# Substitutions in an antibody Fv against the UPF0102 protein CRIB_1856

The target is CRIB_1856, a bacterial protein of the UPF0102 family. The site spans a helix, the loop leading into it, neighboring strands and the end of the chain.

Target sequence: MNNIQKGRAGESIALRYLINNRANILETNYRINSGEIDIIAKINEELVFIEVKSRTSIKFGYPAEAVDYRKIRKIVNTAKYYILKNNLNNVPIRFDVIEIYLNDKKINHIVNAF

Starting Fv, with heavy (VH) and light (VL) variable domains: VH: QVQLVQSGAEVKKPGASVKVSCKASGYTFTNYIINWVRQAPGQGLEWMGEIDPGDGEVYYDEKFQGRVTMTRDTSISTAYMELSRLRSDDTAVYYCARSGPGYNMSLAYWGQGTTVTVSS VL: DIQMTQSPSFLSASVGDRVTITCRASQSVFRFLAWYQQKPEKAPKRLIYKASSLDSGVPSRFSGSGSGTEFTLTISSLQPEDFATYYCQQGAELPLTFGQGTKLEIK

The predicted pose of the binder on its target:
Amino acid sequence: MNNIQKGRAGESIALRYLINNRANILETNYRINSGEIDIIAKINEELVFIEVKSRTSIKFGYPAEAVDYRKIRKIVNTAKYYILKNNLNNVPIRFDVIEIYLNDKKINHIVNAF
Amino acid sequence: QVQLVQSGAEVKKPGASVKVSCKASGYTFTNYIINWVRQAPGQGLEWMGEIDPGDGEVYYDEKFQGRVTMTRDTSISTAYMELSRLRSDDTAVYYCARSGPGYNMSLAYWGQGTTVTVSS
Amino acid sequence: DIQMTQSPSFLSASVGDRVTITCRASQSVFRFLAWYQQKPEKAPKRLIYKASSLDSGVPSRFSGSGSGTEFTLTISSLQPEDFATYYCQQGAELPLTFGQGTKLEIK
């Protein structure tokens, strides 16, 4: 399975997980010229911007999230654009990461990841 | 343990250049952004810019654009900040600083600072 | 650029007092707000990141709160070693920007 196939599989799993946990899915693969957000959802009255990370195995742990500051900045900027465009300035907001471990079929939902 | 060790104090004349080094240890150098922050005597903190040591990509504050150059040498885990065409108001302590874990954009680890004095 | 404004600029208080410093951003920084303590002739030390997360080794008398544009650093019972200058810093976008600082003097 190549990286594109892993990403699509992970996003499908993350969407099912969120729906099963009563999230209201607002957008998937929301793109602007300067960035993209994998999932935008409303959860418990919060507007949640979600990055999905697909991994083959939990064996290697956690280190990749500490190093992708440029992607984080793009996500934050894309979120600002979405909020402004939809006039959502007064809604509580958070940024989550969902890690999907494809071989283990495990989900790690990191609330307020950044 | 994470450590940032900077080069020693410098005295320069107006018009000269200064290059400050920041040697990192205790972590994978290419995994974290290095920031440069300065502080003039009795003044607050002023962010100058950053470098991604992985690919050398930089972002400079507009105030320093055209005068500052940030580089790194990954073989010795060292970042550099060079400021050219020095003026007396460039007299300051210059810090390198690294972000912390967990995708936060704050500065968890700081070098000891390098005093640069610009005088005729 | 996002402007960060701290208040007050100077604060004088007694040991045991509860101290509050505020930081206001010119536009939302969400929760990407840090607080630093700086003692004379020393590098800044991060106290708080992500608005309310206490850094390792920082005493529990320090706390942070807020989101969006308004943030507070609180010291619940001031100690003599808390004499310092305090800075807030936004990390939501480049350039990173700091507040002007609050000098805390102990009576």
């Amino acid at each position: 399975m190549n990286n594109i196939q892993k990403g699509r599989a992970g996003e499908s799993i993350a969407l099912r997980y969120l729906i099963n946990n009563r999230a209201n899915i607002l957008e998937t693969n929301y793109r602007i010229n300067s960035g993209e957000i994998d999932i935008i959802a409303k959860i418990n009255e919060e507007l949640v911007f979600i990055e999905v990370k697909s991994r083959t195995s939990i064996k290697f742990g956690y280190p990749a999230e500490a190093v992708d500051y440029r992607k984080i900045r793009k996500i934050v900027n894309t979120a600002k654009y979405y909020i402004l465009k939809n006039n959502l300035n007064n809604v509580p907001i958070r940024f989550d990461v969902i890690e999907i471990y494809l071989n283990d079929k495990k989900i790690n939902h990191i609330v307020n990841a950044f | 343990q994470v450590q940032l060790v900077q080069s020693g104090a410098e005295v320069k004349k107006p018009g000269a250049s200064v290059k400050v080094s920041c040697k990192a240890s205790g972590y994978t150098f290419t995994n974290y952004i290095i920031n440069w922050v300065r502080q003039a005597p009795g003044q607050g903190l002023e962010w100058m810019g950053e470098i991604d040591p992985g690919d050398g990509e930089v972002y400079y504050d507009e105030k320093f654009q055209g005068r500052v150059t940030m580089t790194r040498d990954t073989s010795i885990s060292t970042a550099y900040m060079e400021l050219s065409r020095l003026r007396s108001d460039d007299t300051a302590v210059y810090y390198c600083a690294r972000s912390g874990p967990g995708y936060n954009m704050s500065l968890a680890y700081w070098g000891q600072g390098t005093t640069v004095t610009v005088s005729s | 650029d996002i402007q960060m404004t701290q208040s007050p600029s100077f604060l004088s208080a007694s040991v045991g007092d509860r101290v509050t410093i505020t930081c206001r951003a010119s536009q939302s920084v969400f929760r990407f707000l840090a607080w630093y303590q700086q003692k004379p002739e020393k590098a800044p030390k991060r106290l708080i990141y992500k608005a309310s997360s206490l850094d390792s080794g920082v005493p529990s008398r320090f706390s942070g709160s807020g989101s969006g544009t308004e943030f507070t650093l609180t010291i619940s019972s001031l100690q003599p070693e808390d004499f310092a200058t305090y800075y807030c810093q936004q990390g939501a976008e480049l350039p990173l920007t700091f507040g002007q600082g609050t000098k805390l003097e102990i009576k």

Numbering runs sequentially along each chain, and residues without a VH or VL label belong to the target. Every structure and binding effect described here is computed, not measured. Each trial modifies the template, meaning the best design so far, and is compared with it.

## Trial 1

What does VH N31Y+S99P do to the starting design? VH N31, in CDR-H1, only grazes target A66 and V67, while VH S99, in CDR-H3, rests against Y69 and hydrogen-bonds to it.

Result: Predicted binding is improved, and this variant becomes the template. VH Y31 lies along A64, E65 and A66 and forms a backbone-to-backbone hydrogen bond with V67. VH P99 stays against Y69, although the hydrogen bonds from VH S99 and VH G100 to that residue are gone. Fuller contact with the target loop or a stiffer CDR-H3 could be responsible.

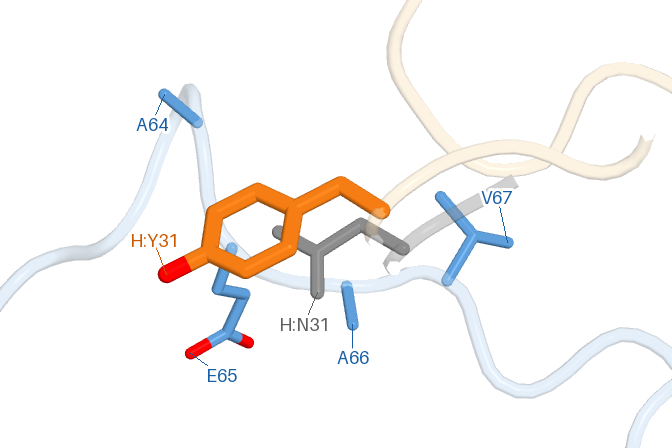
VH N31Y beside target A64, E65, A66 and V67, with the old side chain gray, the new one orange and target residues blue. Throughout, dashed lines are the polar contacts of just the one model drawn; the discussion ignores those that don't recur across predictions.

## Trial 2

What happens when VH Y31S removes the ring lying along target A64, E65 and A66?

Result: Computed binding goes up, and serine is carried forward. VH S31 keeps contact with A66 but lacks the V67 bond. In CDR-H3, VH Y103 switches its hydrogen bond from K53 to E99 and reaches I110, while VH N104 bonds to the F114 backbone. The smaller residue may let CDR-H3 settle more favorably.

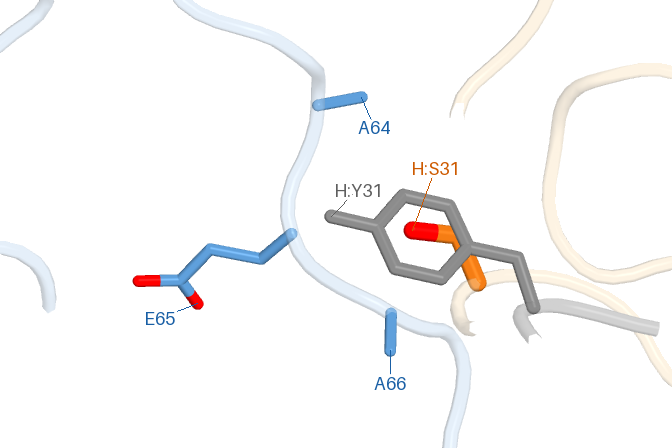
VH Y31S beside target A64, E65 and A66.

## Trial 3

VH G54, in CDR-H2, has no consistent contact with the target. How does VH G54K fare?

Result: The variant is expected to be a weaker binder, so the template stays. Lysine finds no lasting partner either, and VH N104 loses its hold on F114. The loop may need glycine's flexibility, or a positive charge may disturb the nearby acidic VH residues that pair with target R70.

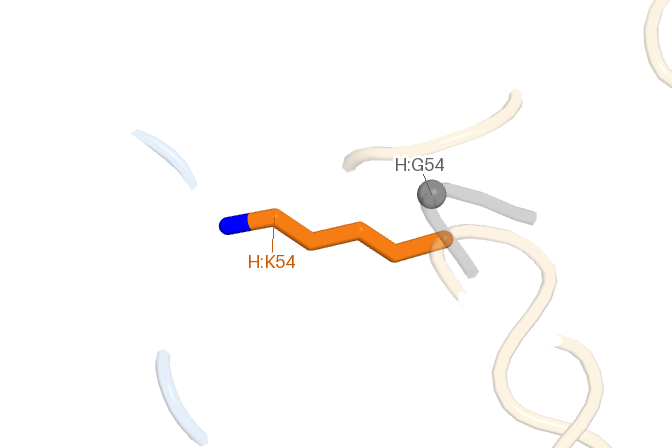
VH G54K, with no target residue near enough to be drawn.

## Trial 4

What is the effect of VH T30K+P99L? VH T30, in CDR-H1, brushes target A66, and VH P99 sits against Y69.

Result: The pair is predicted to destabilize the complex and is dropped. VH K30 makes no persistent contact, and VH L99 still meets Y69. The VH G100 bond to Y69 returns, but VH Y103 loses E99 and I110, and VH N104 loses its F114 bond. Removing proline may reshape CDR-H3, though the lysine could also contribute.

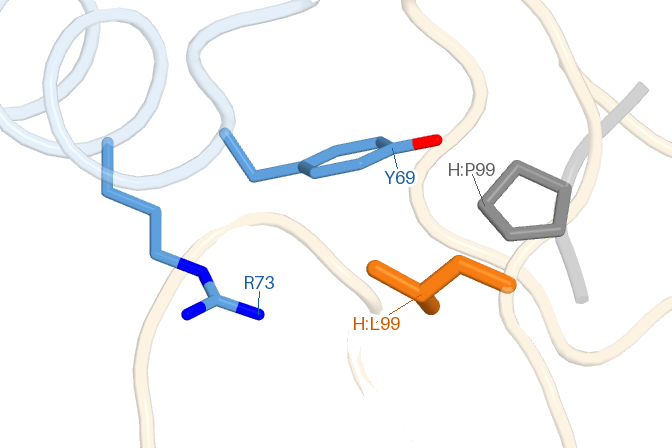
VH P99L near target Y69 and R73.

## Trial 5

VH E50, in CDR-H2, forms a salt bridge with target R73. What follows from VH E50W?

Result: Computed binding goes down sharply, and the template keeps glutamate. The variant cannot be placed reliably on the target, so its contacts are unknown. Tryptophan cannot replace the charge pairing, and its bulk probably crowds the helix.

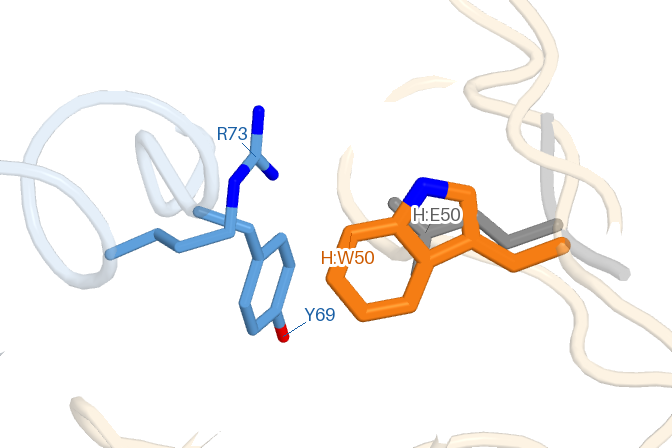
VH E50W near target Y69 and R73.

## Trial 6

How does the complex respond to VH S31G+D52E? VH S31 touches target A66, and VH D52, in CDR-H2, makes a salt bridge with R70.

Result: Predicted binding is reduced, and neither substitution is kept. VH E52 preserves the bridge and leans on R70, while VH G31 only skims A66, V67 and Y69. VH Y103 swaps E99 for K53 and leaves I110, and the VH N104 bond to F114 disappears. A longer acid or a looser CDR-H1 may shift how the Fv sits.

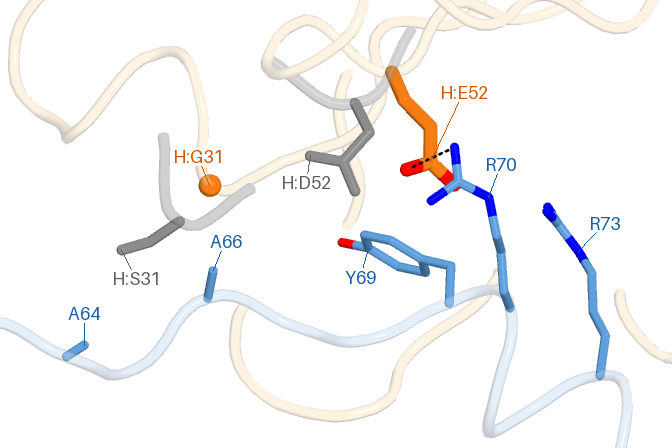
VH S31G+D52E with target A64, A66, Y69, R70 and R73.

## Trial 7

What comes of VH N104E + VL F32I? VH N104 touches target F114 and bonds to its backbone, while VL F32, in CDR-L1, covers V76, F95 and F114.

Result: This design is expected to be a stronger binder and becomes the template. VL I32 retains V76 and F114, whereas VH E104 only grazes Y69 and A113. VH S31 trades its packing against A66 for a backbone bond with V67, and VH Y103 leaves F114. The contacts, mostly losses, do not readily explain the gain, and neither substitution can be credited alone.

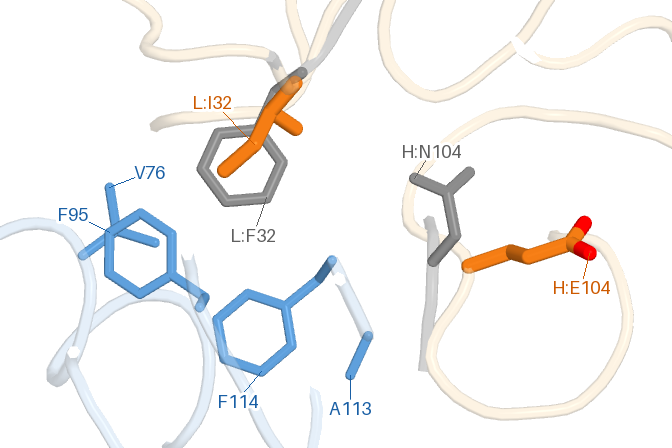
VH N104E + VL F32I with target V76, F95, A113 and F114.

## Trial 8

VH G102, in CDR-H3, lightly touches target V67, and VL I32 rests on V76 and F114. What does VH G102A + VL I32R change?

Result: Predicted binding is greatly reduced, and the template stands. VL R32 keeps F114 but loses V76, and VH A102 has no stable contact. VH S31 loses its bonds to A64 and V67, and F114 now meets VH Y103 instead of VL K50. A charge on this hydrophobic patch is a plausible cause, as is strain from replacing a loop glycine.

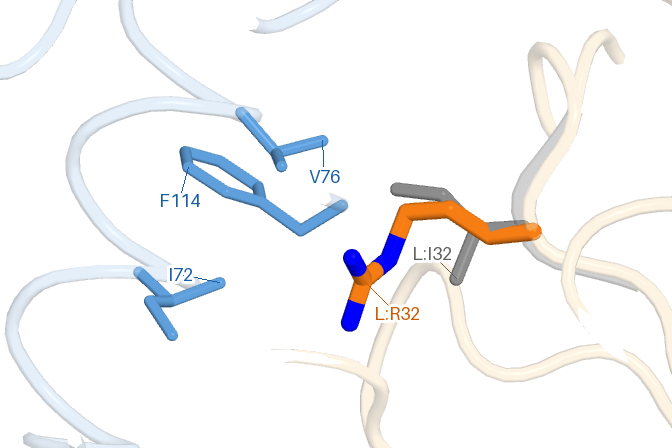
VL I32R near target I72, V76 and F114.

## Trial 9

What about VH T30M + VL A92W? VH T30 has marginal contact with target A66, as does VL A92, in CDR-L3, with R73 and V76.

Result: The combination is predicted to destabilize the complex severely and is discarded. No dependable bound arrangement emerges. There may be too little room for tryptophan beside the helix, although the methionine's share is unknown.

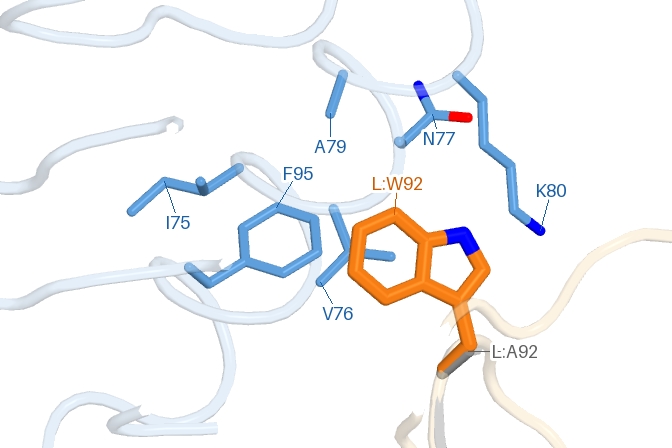
VL A92W laid onto the earlier design's pose, with target I75, V76, N77, A79, K80 and F95.

## Trial 10

VH M105, in CDR-H3, nestles against target Y69, I72 and R73, and VL R31, in CDR-L1, hydrogen-bonds to N112. How does VH M105Y + VL R31Y compare?

Result: Computed binding goes down, leaving the template as it is. VL Y31 keeps the N112 bond, spreads over I93, R94 and F95, and bonds to the F95 backbone. VH Y105 touches Y69 and bonds to R73 but loses I72. Flexible methionine may fit the helix better than a rigid ring, outweighing the added VL contacts.

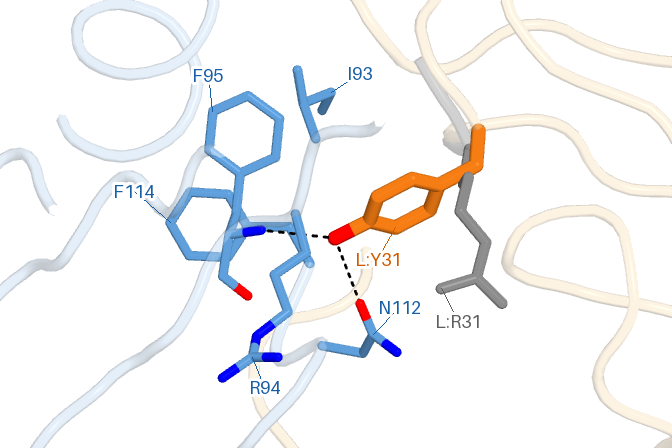
VL R31Y with target I93, R94, F95, N112 and F114.

## Trial 11

What does VH T28G+I33L do in CDR-H1? VH T28 skims target P63 and A64, and VH I33 lies against Y69.

Result: Predicted binding is essentially unchanged, and the template is retained. VH L33 still meets Y69, and VH G28 grazes only P63. Leucine seems to supply a similar hydrophobic surface, while the threonine probably contributes little.

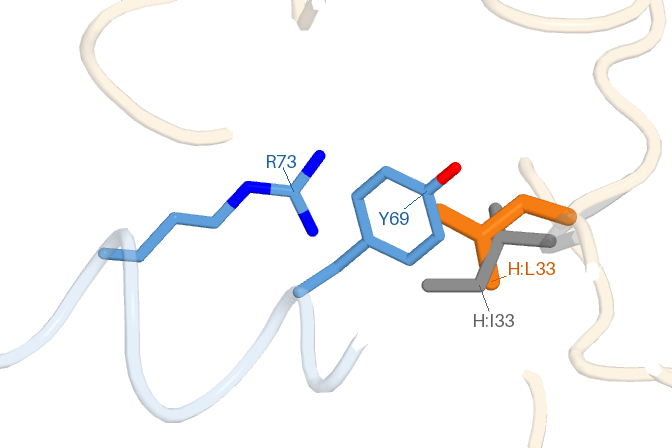
VH I33L near target Y69 and R73.

## Trial 12

VH Y103 sits among target K53, I72, V97, I110 and A113 and hydrogen-bonds to E99, while VL S28, in CDR-L1, brushes K80. What happens with VH Y103F + VL S28T?

Result: Computed binding holds about level, so neither is adopted. VH F103 keeps the same packing without the E99 bond, and VL T28 makes fuller contact with K80. The ring appears to matter more than its hydroxyl, unless the threonine offsets a loss.

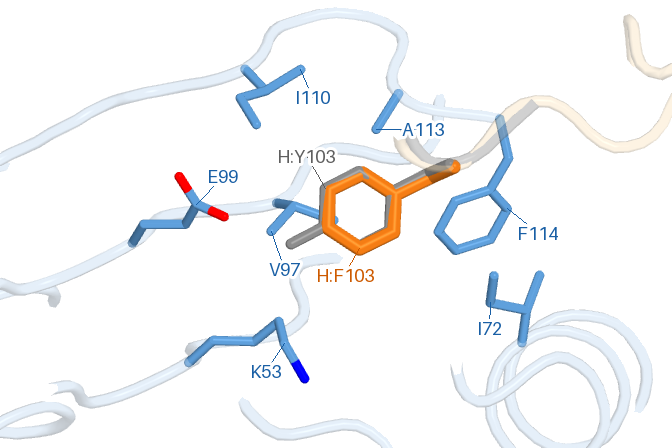
VH Y103F among target K53, I72, V97, E99, I110, A113 and F114.

## Trial 13

How does VH P99N + VL L96W fare? VH P99 rests on target Y69, and VL L96, in CDR-L3, just reaches R73.

Result: A weaker binder is expected, and both substitutions are set aside. VH N99 still touches Y69, but VL W96 finds no regular partner. VH S31 bonds to the A66 backbone instead of A64 and V67, and VH Y103 loses I110. As in trial 4, proline may help shape CDR-H3, though tryptophan could also disturb the pairing of VH and VL.

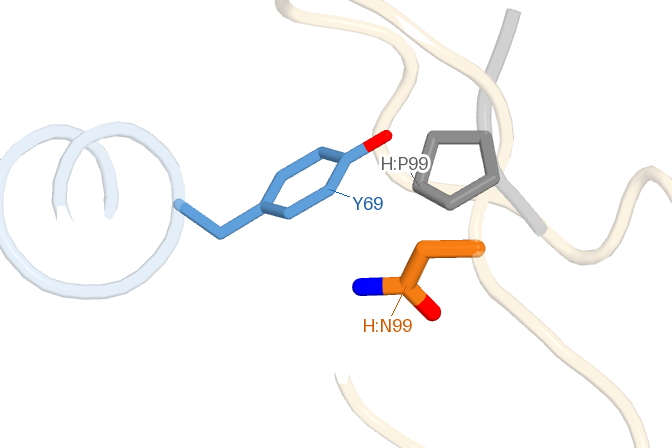
VH P99N beside target Y69.

## Trial 14

VH S31 hydrogen-bonds to the backbone of target A64 and V67, and VH E104 grazes Y69 and A113. What is the effect of VH S31N+E104Q?

Result: The variant is expected to bind about as well as the template, which stays. VH N31 keeps those bonds, adds another to the A66 backbone and lies against E65 and A66. VH Q104 remains peripheral. Its charge seems dispensable, although opposing effects of the two substitutions could cancel.

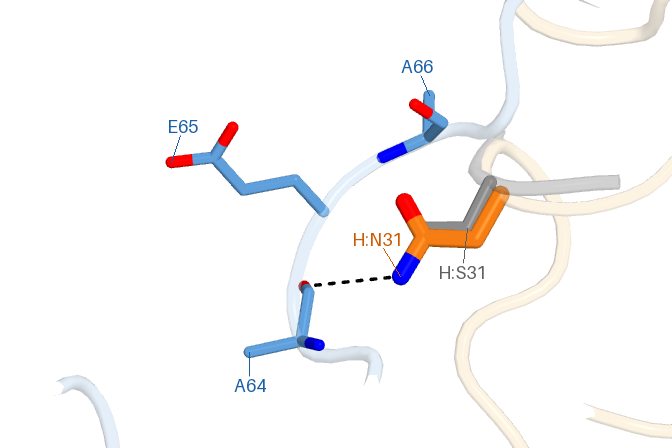
VH S31N beside target A64, E65 and A66.

## Trial 15

What does VH T28E do where threonine lightly touches target P63 and A64?

Result: Predicted binding is about the same, and the substitution is not carried forward. VH E28 settles against P63 but forms no salt bridge. Together with trial 11, this suggests a tolerant position at the rim of the interface.

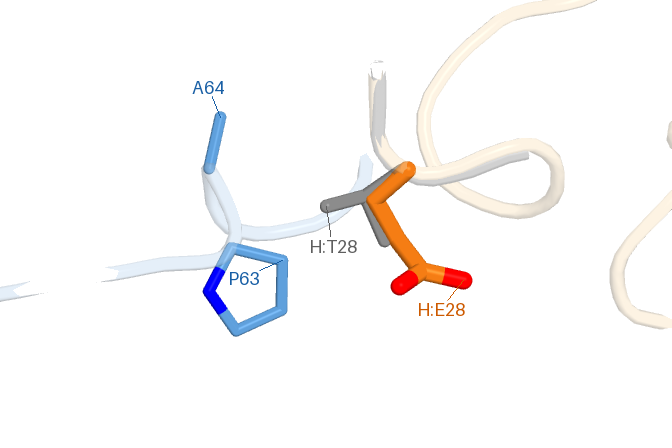
VH T28E beside target P63 and A64.

## The best design

The template from trial 7 is the best of the series and is expected to be a much stronger binder than the start. It carries VH N31S+S99P+N104E + VL F32I.

Final sequence: VH: QVQLVQSGAEVKKPGASVKVSCKASGYTFTSYIINWVRQAPGQGLEWMGEIDPGDGEVYYDEKFQGRVTMTRDTSISTAYMELSRLRSDDTAVYYCARPGPGYEMSLAYWGQGTTVTVSS VL: DIQMTQSPSFLSASVGDRVTITCRASQSVFRILAWYQQKPEKAPKRLIYKASSLDSGVPSRFSGSGSGTEFTLTISSLQPEDFATYYCQQGAELPLTFGQGTKLEIK

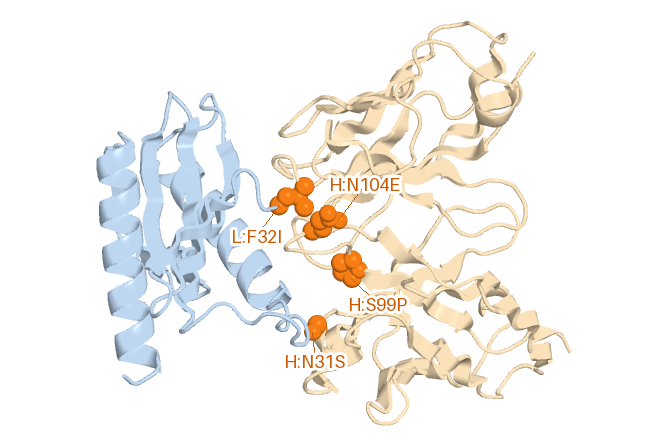
The whole final complex, with the target pale blue, the binder pale orange and side chains that differ from the start as orange spheres.

## What does this target want from a binder?

The predictions favor acidic side chains facing the helix's positive charges: VH E50 at R73, VH D52, VH D55 and VH E57 around R70, and VL E93 at K80. Of these, only VH E50 is varied alone.

They also favor well-fitted hydrophobic groups. Target Y69 takes an aliphatic residue at VH 33 and proline at VH 99, with flexible VH M105 extending to I72 and R73. A tyrosine or phenylalanine ring at VH 103 lies among I72, V97 and I110. VL F30 covers V76, I83, I93 and F95, and VL I32 spans V76 and F114. At the edges, serine or asparagine at VH 31 suits the target backbone from A64 to V67, while VL R31 and VL K50 hydrogen-bond to N112.

The predictions argue against tryptophan at VH 50 and lysine at VH 54. Paired substitutions suggest, less certainly, avoiding arginine at VL 32, large rings at VL 92, VL 96 or VH 105, and the loss of VH P99. Added contacts alone do not reliably raise computed binding.